# A two-helix minibinder against a LytTR-type protein from Cohnella

The surface this binder covers runs from a helical patch of glutamates and uncharged side chains, across a loop bearing a tyrosine, to a proline on a neighboring strand. It belongs to the target, an HTH LytTR-type domain-containing protein from Cohnella. The binder has 64 residues and meets it with two helices.

Target sequence: MSFITLLDRNGKPVVIEMNDVLSVTSTSDGPVFHTRVGQLYYPTTLEELQTAYSVAGFERLDRTNLVNLNQVQAFDQKARRVYFDNPWDKESKFATVSEANVHKVEHLTKEETAAYKPARKPLFGRF

Starting binder: SRVRYERIKLEGFLRRFRPVLDWLGEEAVRTGSPEAIRAFTSALENYLYIKSRLIKKRIEEARQ

This is the structural model for those sequences.
């Protein structure tokens, strides 16, 4: 079990479980951490984060993101998007996947189904 | 080299993290609250984990 300390939009420290971080995206105003409790911040680089947390399952899937692969539940191969919930819909959080990085998640592809299958697998725990 | 790259990135991360860790410690002292103590303790554990990885990278780099 691991924790990470991030900042809210007012600069106040927030401690969350590392697995509550779904992804990080670069923006012109710095990195944005997309978490189960909302958007959080920390003034670092994706390269520093990747180096610090690669052993914890964070991987680059696109030029401007870093994704917690432990939280990925599905991959839409046509849209090249990973989702953090299954089933997912158009409102679900996602991260983009470049063509060069598809191999990291293609085992999660739902190739074809004739009928809906309910998602009965355990959800990842939160602490 | 890859080892040098990783050492530099871990150092950068720790440098940026340290002020937040120190602030959390002062908040724990100021408030005495269980929540502030837990926040500080969690951040300290994370810091030590990354620091140990940095030490290992520095040893590895010195052997190259």
């Amino acid at each position: 079990m691991s924790f990470i300390t991030l900042l809210d939009r007012n600069g106040k420290p927030v401690v969350i479980e590392m697995n509550d971080v779904l992804s990080v995206t670069s923006t012109s105003d710095g990195p944005v951490f997309h978490t189960r409790v909302g958007q959080l911040y920390y003034p670092t680089t994706l390269e520093e984060l990747q180096t610090a947390y690669s052993v914890a399952g964070f991987e680059r899937l696109d030029r401007t993101n870093l994704v917690n692969l432990n939280q990925v539940q599905a991959f839409d191969q046509k849209a090249r998007r990973v989702y953090f919930d299954n089933p997912w819909d158009k409102e679900s959080k996602f991260a983009t996947v470049s063509e060069a990085n598809v191999h990291k998640v293609e085992h999660l592809t739902k190739e074809e189904t004739a009928a809906y299958k309910p998602a009965r697998k355990p959800l990842f725990g939160r602490f | 080299s890859r080892v040098r790259y990783e050492r530099i990135k871990l150092e950068g991360f720790l440098r940026r993290f340290r002020p937040v860790l120190d602030w959390l410690g002062e908040e724990a002292v100021r408030t005495g609250s269980p929540e502030a103590i837990r926040a500080f303790t969690s951040a300290l554990e994370n810091y030590l984990y990354i620091k140990s990885r940095l030490i290992k990278k520095r040893i590895e780099e010195a052997r190259q």

At the start, binder helix 1 spans the site from target Thr51 past Tyr42 to Pro13, while helix 2 adds contacts around target Ala52 and Tyr53. All structures and binding effects described here come from computation, and none has been measured in an experiment.

Every mutation is in the binder. Each design is compared with its parent, the best design up to that point, beginning with the starting binder.

## Design 1

Binder Phe17, on helix 1, rests against target Tyr42 and makes a backbone hydrogen bond to it. What happens with serine in place of Phe17?

Prediction: Computed binding goes down sharply, and the binder has no reliable placement on the target. In this parent, the contact between the two aromatic rings may be needed to hold helix 1 against the loop. Phe17 stays.

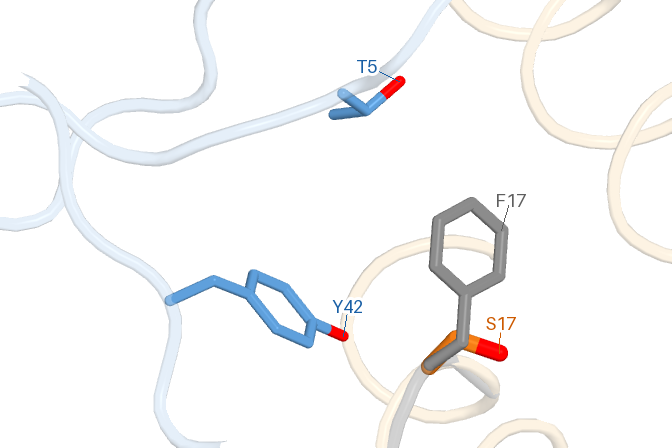
Serine in place of Phe17, overlaid on the parent's pose near target Thr5 and Tyr42, with the old side chain gray, the new one orange and target residues blue. Here and below, any dashes link polar atoms that lie close in one sampled model; the text counts only contacts that most of the models share.

## Design 2

Binder Phe13, also on helix 1, nestles against target Leu49, Ala52 and Tyr53. How does arginine in place of Phe13 fare?

Prediction: The mutation is predicted to destabilize the complex greatly, leaving the binding arrangement uncertain. A charged side chain is probably costly to bury among these largely nonpolar neighbors. The parent is kept.

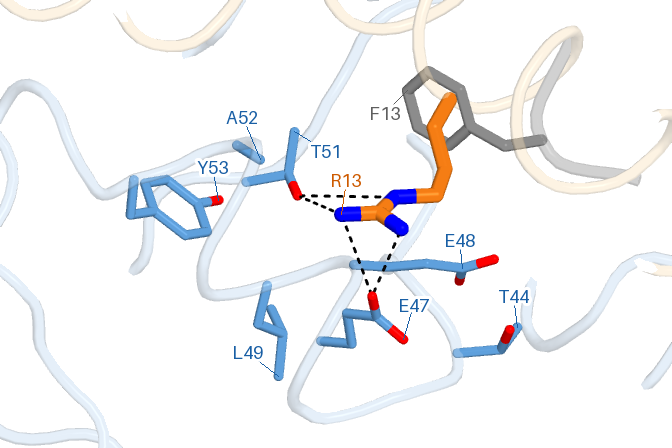
Arginine in place of Phe13, with target residues including Glu48, Leu49, Ala52 and Tyr53.

## Design 3

Leucine is hydrophobic like phenylalanine, but smaller and branched. What does leucine in place of Phe13 do where the ring meets target Leu49, Ala52 and Tyr53?

Prediction: There is a large drop in computed binding, with no dependable model of the complex. Hydrophobicity alone seems insufficient, and the ring's size and flat face may matter too. Phe13 remains.

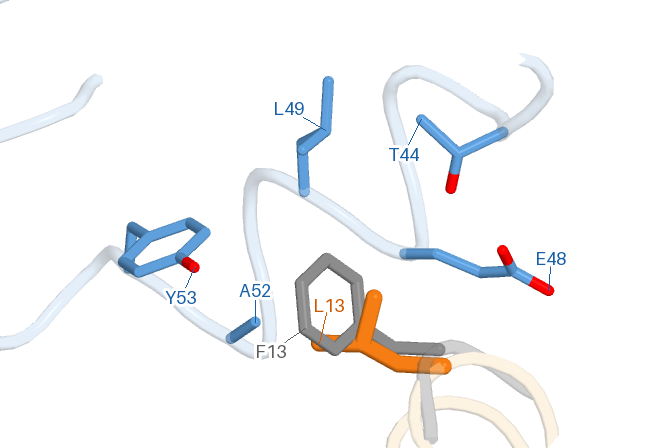
Leucine in place of Phe13, laid onto the parent's pose beside target Leu49, Ala52 and Tyr53.

## Design 4

The ring of binder Phe17 lies against target Tyr42. What is the effect of a compact nonpolar side chain, valine in place of Phe17?

Prediction: Computed binding goes far down, and the binder's position is unresolved. Valine may be too short to replace the ring contact, and its branching near the backbone is generally unfavorable in helices. The mutation is dropped.

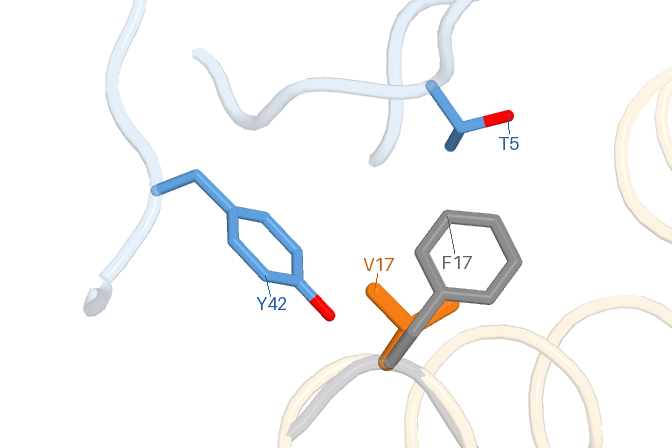
Valine in place of Phe17, superimposed on the parent's pose with target Thr5 and Tyr42.

## Design 5

On helix 2, binder Ile50 touches target Ala52. Does leucine in place of Ile50, the same atoms differently branched, make a difference?

Prediction: It is predicted to destabilize the complex severely, and no trustworthy binding geometry emerges. The fit against the small alanine may depend on exact shape, though this contact hardly explains so large an effect. Ile50 stays.

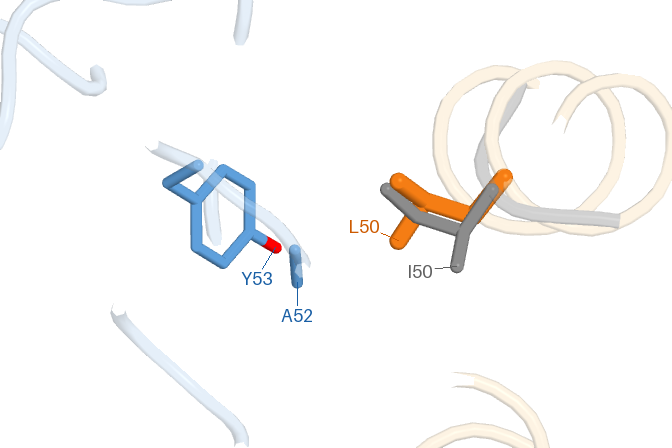
Leucine in place of Ile50, overlaid on the parent's pose next to target Ala52 and Tyr53.

## Design 6

Binder Leu24, on helix 1, sits against target Pro13 at the strand end of the site. What follows from lysine in place of Leu24?

Prediction: Computed binding goes down steeply, and the binder cannot be placed with confidence. The proline ring offers a nonpolar surface that probably suits leucine better than a flexible, charged chain. Leu24 is retained.

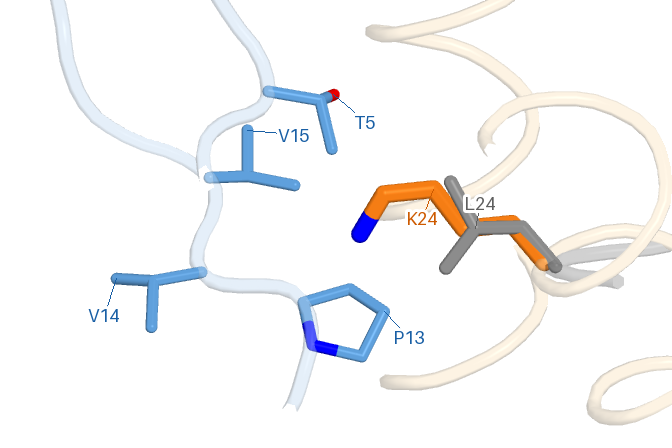
Lysine in place of Leu24, laid onto the parent's pose near target Thr5, Pro13, Val14 and Val15.

## Design 7

Binder Lys9, on helix 1, lies along target Glu47, Glu48 and Thr51. How does the complex respond to methionine in place of Lys9, long but uncharged?

Prediction: The change is predicted to destabilize it strongly, and the new contacts cannot be assigned. A positive charge beside the glutamates may be useful even without a modelled salt bridge. The parent stands.

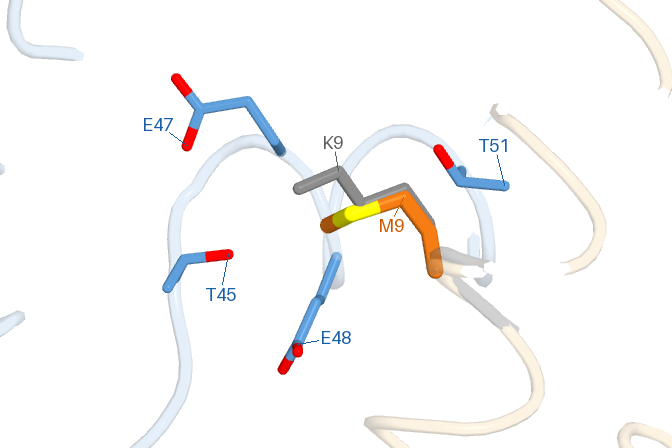
Methionine in place of Lys9, superimposed on the parent's pose by target Glu47, Glu48 and Thr51.

## Design 8

Tyrosine in place of Phe13 keeps the ring that touches target Leu49, Ala52 and Tyr53, and adds a hydroxyl. What does that addition do?

Prediction: Computed binding goes down by a wide margin, with no clear bound arrangement. The hydroxyl may crowd the patch or become buried without a hydrogen-bond partner. Phe13 is kept.

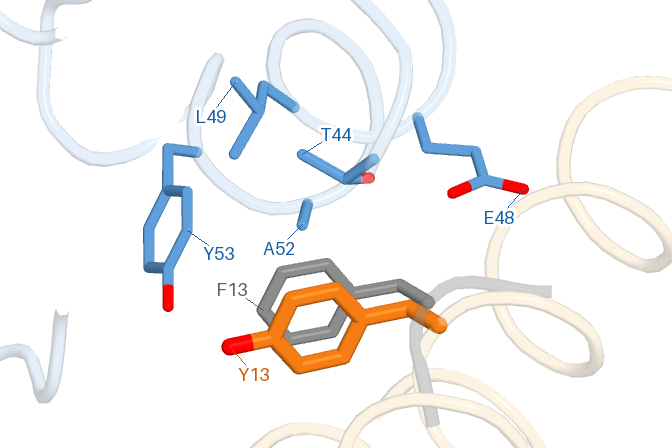
Tyrosine in place of Phe13, overlaid on the parent's pose among target Leu49, Ala52 and Tyr53.

## Design 9

Binder Phe13 contacts target Leu49, Ala52 and Tyr53, while binder Leu24 contacts target Pro13. What comes of asparagine in place of Phe13 together with valine in place of Leu24?

Prediction: The pair is predicted to destabilize the complex greatly, leaving the binder's location in doubt. Both mutations remove nonpolar surface. The other position 13 variants suggest that losing phenylalanine could suffice, but the two effects cannot be separated. Neither mutation is kept.

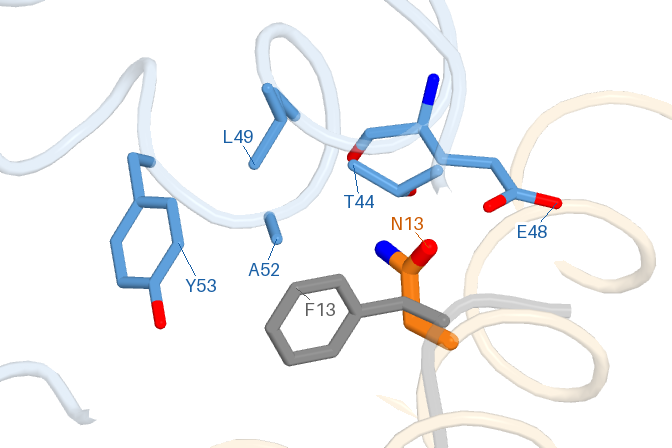
Asparagine in place of Phe13, laid onto the parent's pose with target Leu49, Ala52 and Tyr53.

## Design 10

Leucine suits helices and retains much of phenylalanine's bulk. How does leucine in place of Phe17 fare where the ring meets target Tyr42?

Prediction: Computed binding goes down heavily, and no reliable complex results. Since serine, valine and leucine all fare poorly here, this particular parent seems to depend on the ring. Phe17 stays.

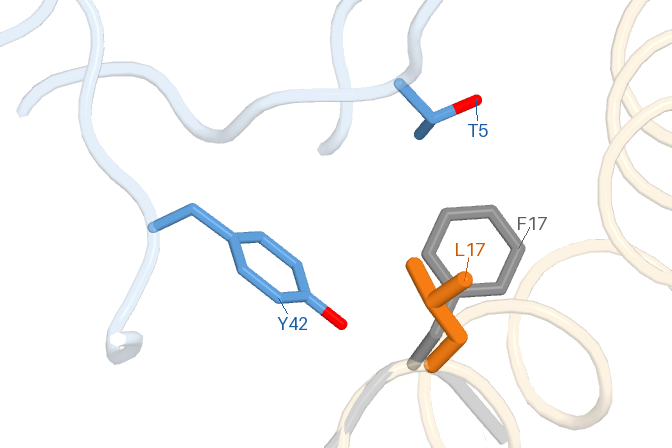
Leucine in place of Phe17, superimposed on the parent's pose beside target Thr5 and Tyr42.

## Design 11

On helix 2, binder Glu45 has no lasting target contact. Binder Arg53 hydrogen-bonds to the backbone of target Thr51 and Ala52 and touches target Val55. What happens with lysine in place of Glu45 and methionine in place of Arg53?

Prediction: Computed binding goes up greatly, and this design becomes the parent. Binder Met53 rests on target Ala52, giving up the arginine's hydrogen bonds and its contact with target Val55. Binder Lys45 makes no steady contact, and binder Phe13 no longer touches target Ala52.

Methionine may cover the alanine at a lower cost in shed water, while lysine could alter the charge balance or helix stability. Neither mutation is tested alone, so the credit belongs to the pair.

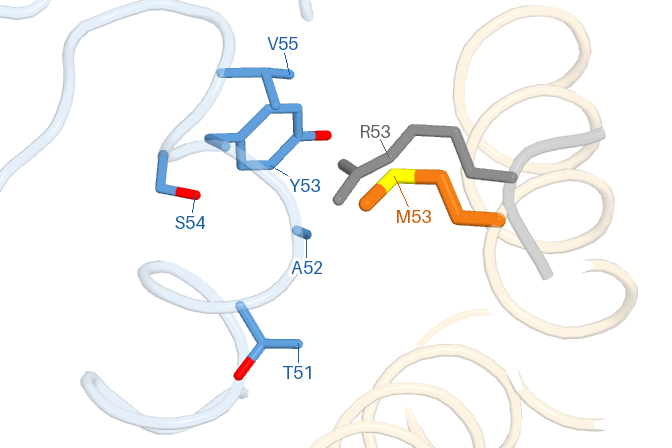
Methionine in place of Arg53, with target Thr51, Ala52, Tyr53, Ser54 and Val55.

## Design 12

In the new parent, binder Phe13 touches target Glu48, Leu49 and Tyr53. What does histidine in place of Phe13 do?

Prediction: It is predicted to destabilize the complex severely, with no convincing placement of the binder. Histidine's ring is smaller and more polar, so this fits a preference for phenylalanine's combination of shape and hydrophobicity. The parent is unchanged.

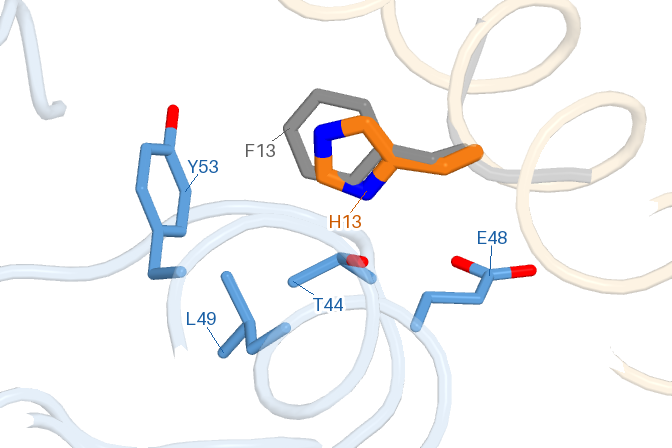
Histidine in place of Phe13, overlaid on the parent's pose near target Thr44, Glu48, Leu49 and Tyr53.

## Design 13

Binder Ser42, on helix 2, hydrogen-bonds to target Thr5 in the parent. What is the effect of valine in place of Ser42?

Prediction: The mutation is predicted to stabilize the complex greatly and is carried forward. Binder Val42 loses the hydrogen bond but fits against Phe3, Ile4 and Val15 on the target's strands. Covering this hydrophobic patch is probably worth more than the polar contact.

Elsewhere, binder Phe13 regains target Ala52, and binder Arg38 reaches target Val15. Binder Asn46 gains contact with target Ile4 and loses its hydrogen bond to target Tyr53.

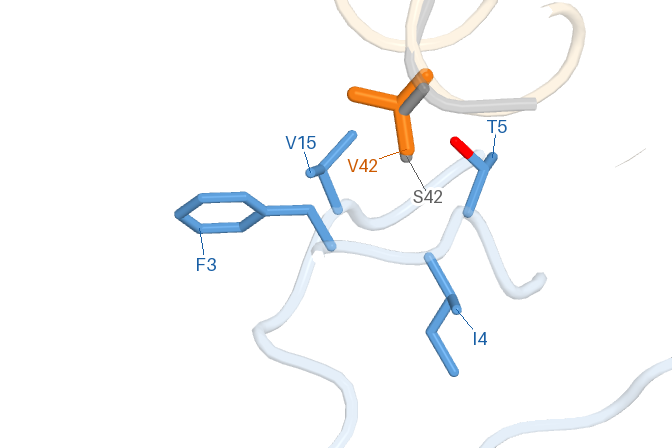
Valine in place of Ser42, with target Phe3, Ile4, Thr5 and Val15.

## Design 14

Binder Glu6, early in helix 1, touches target Thr51. What changes with aspartate in place of Glu6, equally charged but shorter?

Prediction: Computed binding is about the same. Binder Asp6 still reaches target Thr51, although binder Asn46 loses contact with target Ile4. Exact length seems unimportant at this edge of the interface. Glu6 stays.

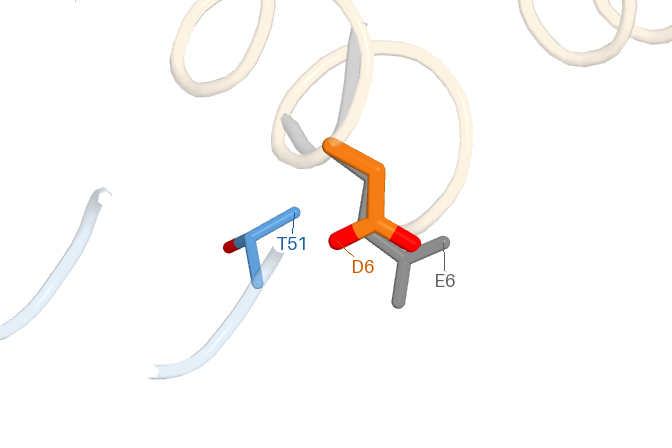
Aspartate in place of Glu6, beside target Thr51.

## Design 15

Methionine in place of Glu6 removes the charge from the side chain touching target Thr51. How does the complex respond?

Prediction: Its predicted stability is essentially unchanged. Binder Met6 keeps the contact with target Thr51, and binder Asn46 again parts from target Ile4. The charge at position 6 appears dispensable, and the parent is retained.

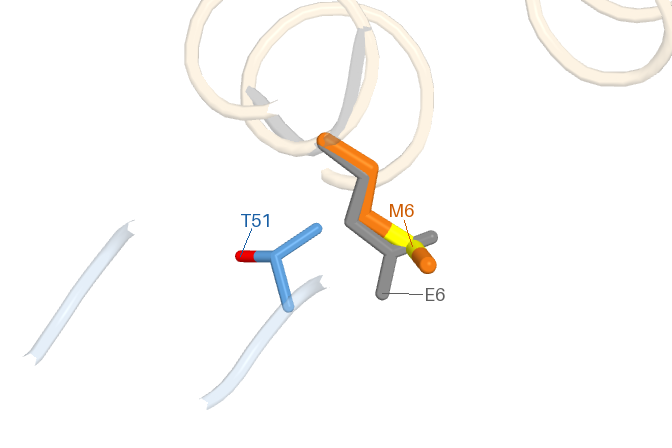
Methionine in place of Glu6, beside target Thr51.

## Design 16

Binder Arg38, on helix 2, leans on target Val15. What follows from valine in place of Arg38?

Prediction: Computed binding holds roughly steady. The shorter binder Val38 only grazes target Val15, which suggests that the arginine's contact contributes little. The mutation is not adopted.

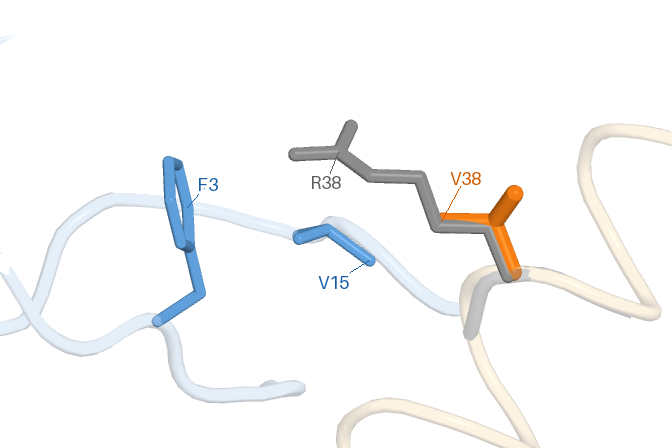
Valine in place of Arg38, near target Phe3 and Val15.

## Design 17

The parent now carries Val42, Lys45 and Met53, and its Phe17 still lies against target Tyr42. What does serine in place of Phe17, the mutation from design 1, do in this setting?

Prediction: Computed binding goes up, and this design becomes the parent. Binder Ser17 both touches target Tyr42 and hydrogen-bonds to it. Binder Arg38 loses contact with target Val15, as does binder Asn46 with target Ile4.

The same mutation thus has opposite effects in two parents. One plausible reading is that the altered helix 2 now holds the binder well enough to make the ring unnecessary, letting a small polar side chain pair with the tyrosine.

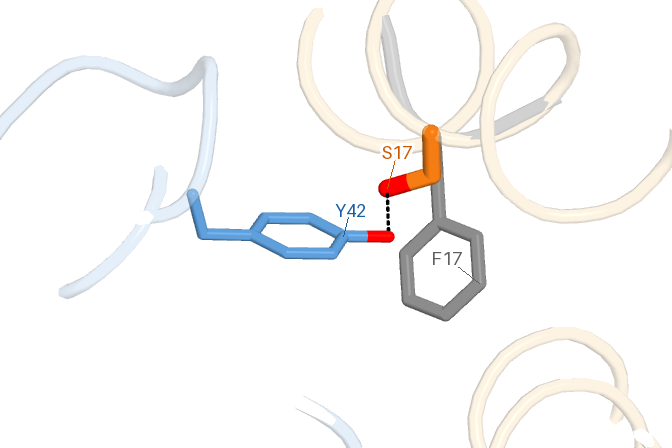
Serine in place of Phe17, next to target Tyr42.

## Design 18

On helix 1, binder Lys9 touches target Glu47, Glu48 and Thr51, and binder Trp23 covers target Pro13. What comes of glutamine in place of Lys9 along with methionine in place of Trp23?

Prediction: Computed binding goes down sharply. The binder shifts on the target, neither new side chain keeps a steady contact, and binder Phe13 loses a contact with target Thr44. Removing the charge near the glutamates, the ring against the proline, or both may loosen helix 1. Neither mutation is kept.

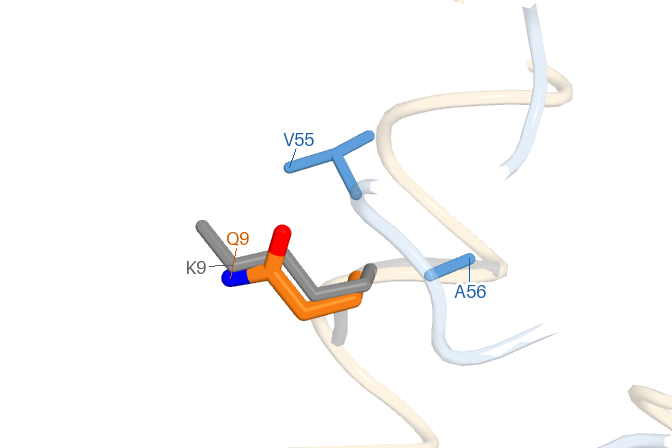
Glutamine in place of Lys9, with the parent binder laid onto the new pose and target Val55 and Ala56 shown.

## Design 19

Binder Ala43, on helix 2, makes only glancing contact with target Thr5. How does the larger leucine in place of Ala43 fare?

Prediction: It is predicted to destabilize the complex greatly, and the binding geometry becomes uncertain. A light contact need not mean spare room, and leucine may crowd the target or the binder's other helix. Ala43 stays.

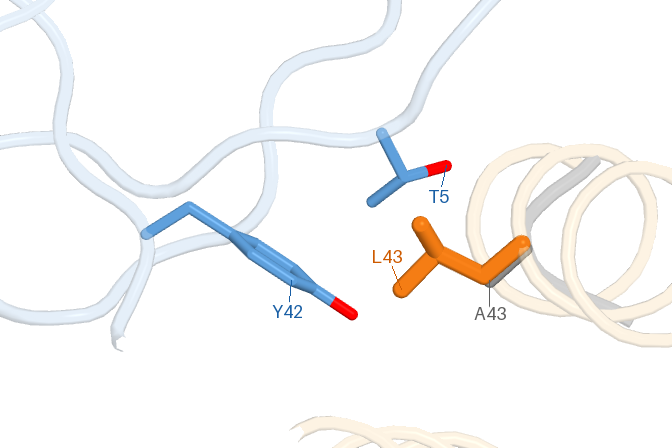
Leucine in place of Ala43, overlaid on the parent's pose near target Thr5 and Tyr42.

## The best design

Design 17 ranks highest, with computed binding far above that of the start and a confidently modelled interface. It carries serine in place of Phe17, valine in place of Ser42, lysine in place of Glu45 and methionine in place of Arg53.

Final binder: SRVRYERIKLEGFLRRSRPVLDWLGEEAVRTGSPEAIRAFTVALKNYLYIKSMLIKKRIEEARQ

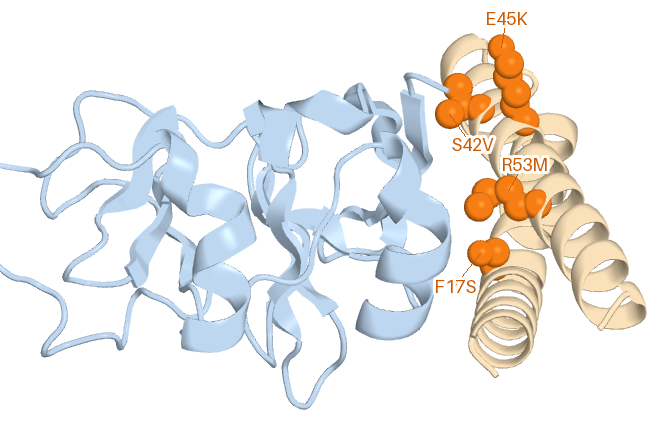
The whole final complex, with the target pale blue, the binder pale orange and side chains that differ from the start as orange spheres.

## What this target wants from a binder

At the target's helical patch, the predictions favor phenylalanine at binder position 13, against target Leu49, Ala52 and Tyr53. Every replacement tried there fares far worse, even leucine and tyrosine. They also favor lysine over methionine at binder position 9, beside the target's glutamates, and isoleucine over leucine at position 50. Binder Met53, on target Ala52, is favored as a pair with binder Lys45.

At the target's strands, the predictions favor nonpolar cover: binder Val42 on target Phe3, Ile4 and Val15, and binder Leu24 on target Pro13. Binder Trp23 shares that proline, though its contribution is never isolated.

At target Tyr42, the preference depends on the rest of the binder. Position 17 does best with phenylalanine in the starting sequence, but with a hydrogen-bonding serine once binder Val42, Lys45 and Met53 are present.

Binder positions 6 and 38 tolerate the mutations tried. The predictions argue against a positive charge at positions 13 or 24, against leucine's bulk at position 43, and against assuming that a mutation behaves the same way in every parent.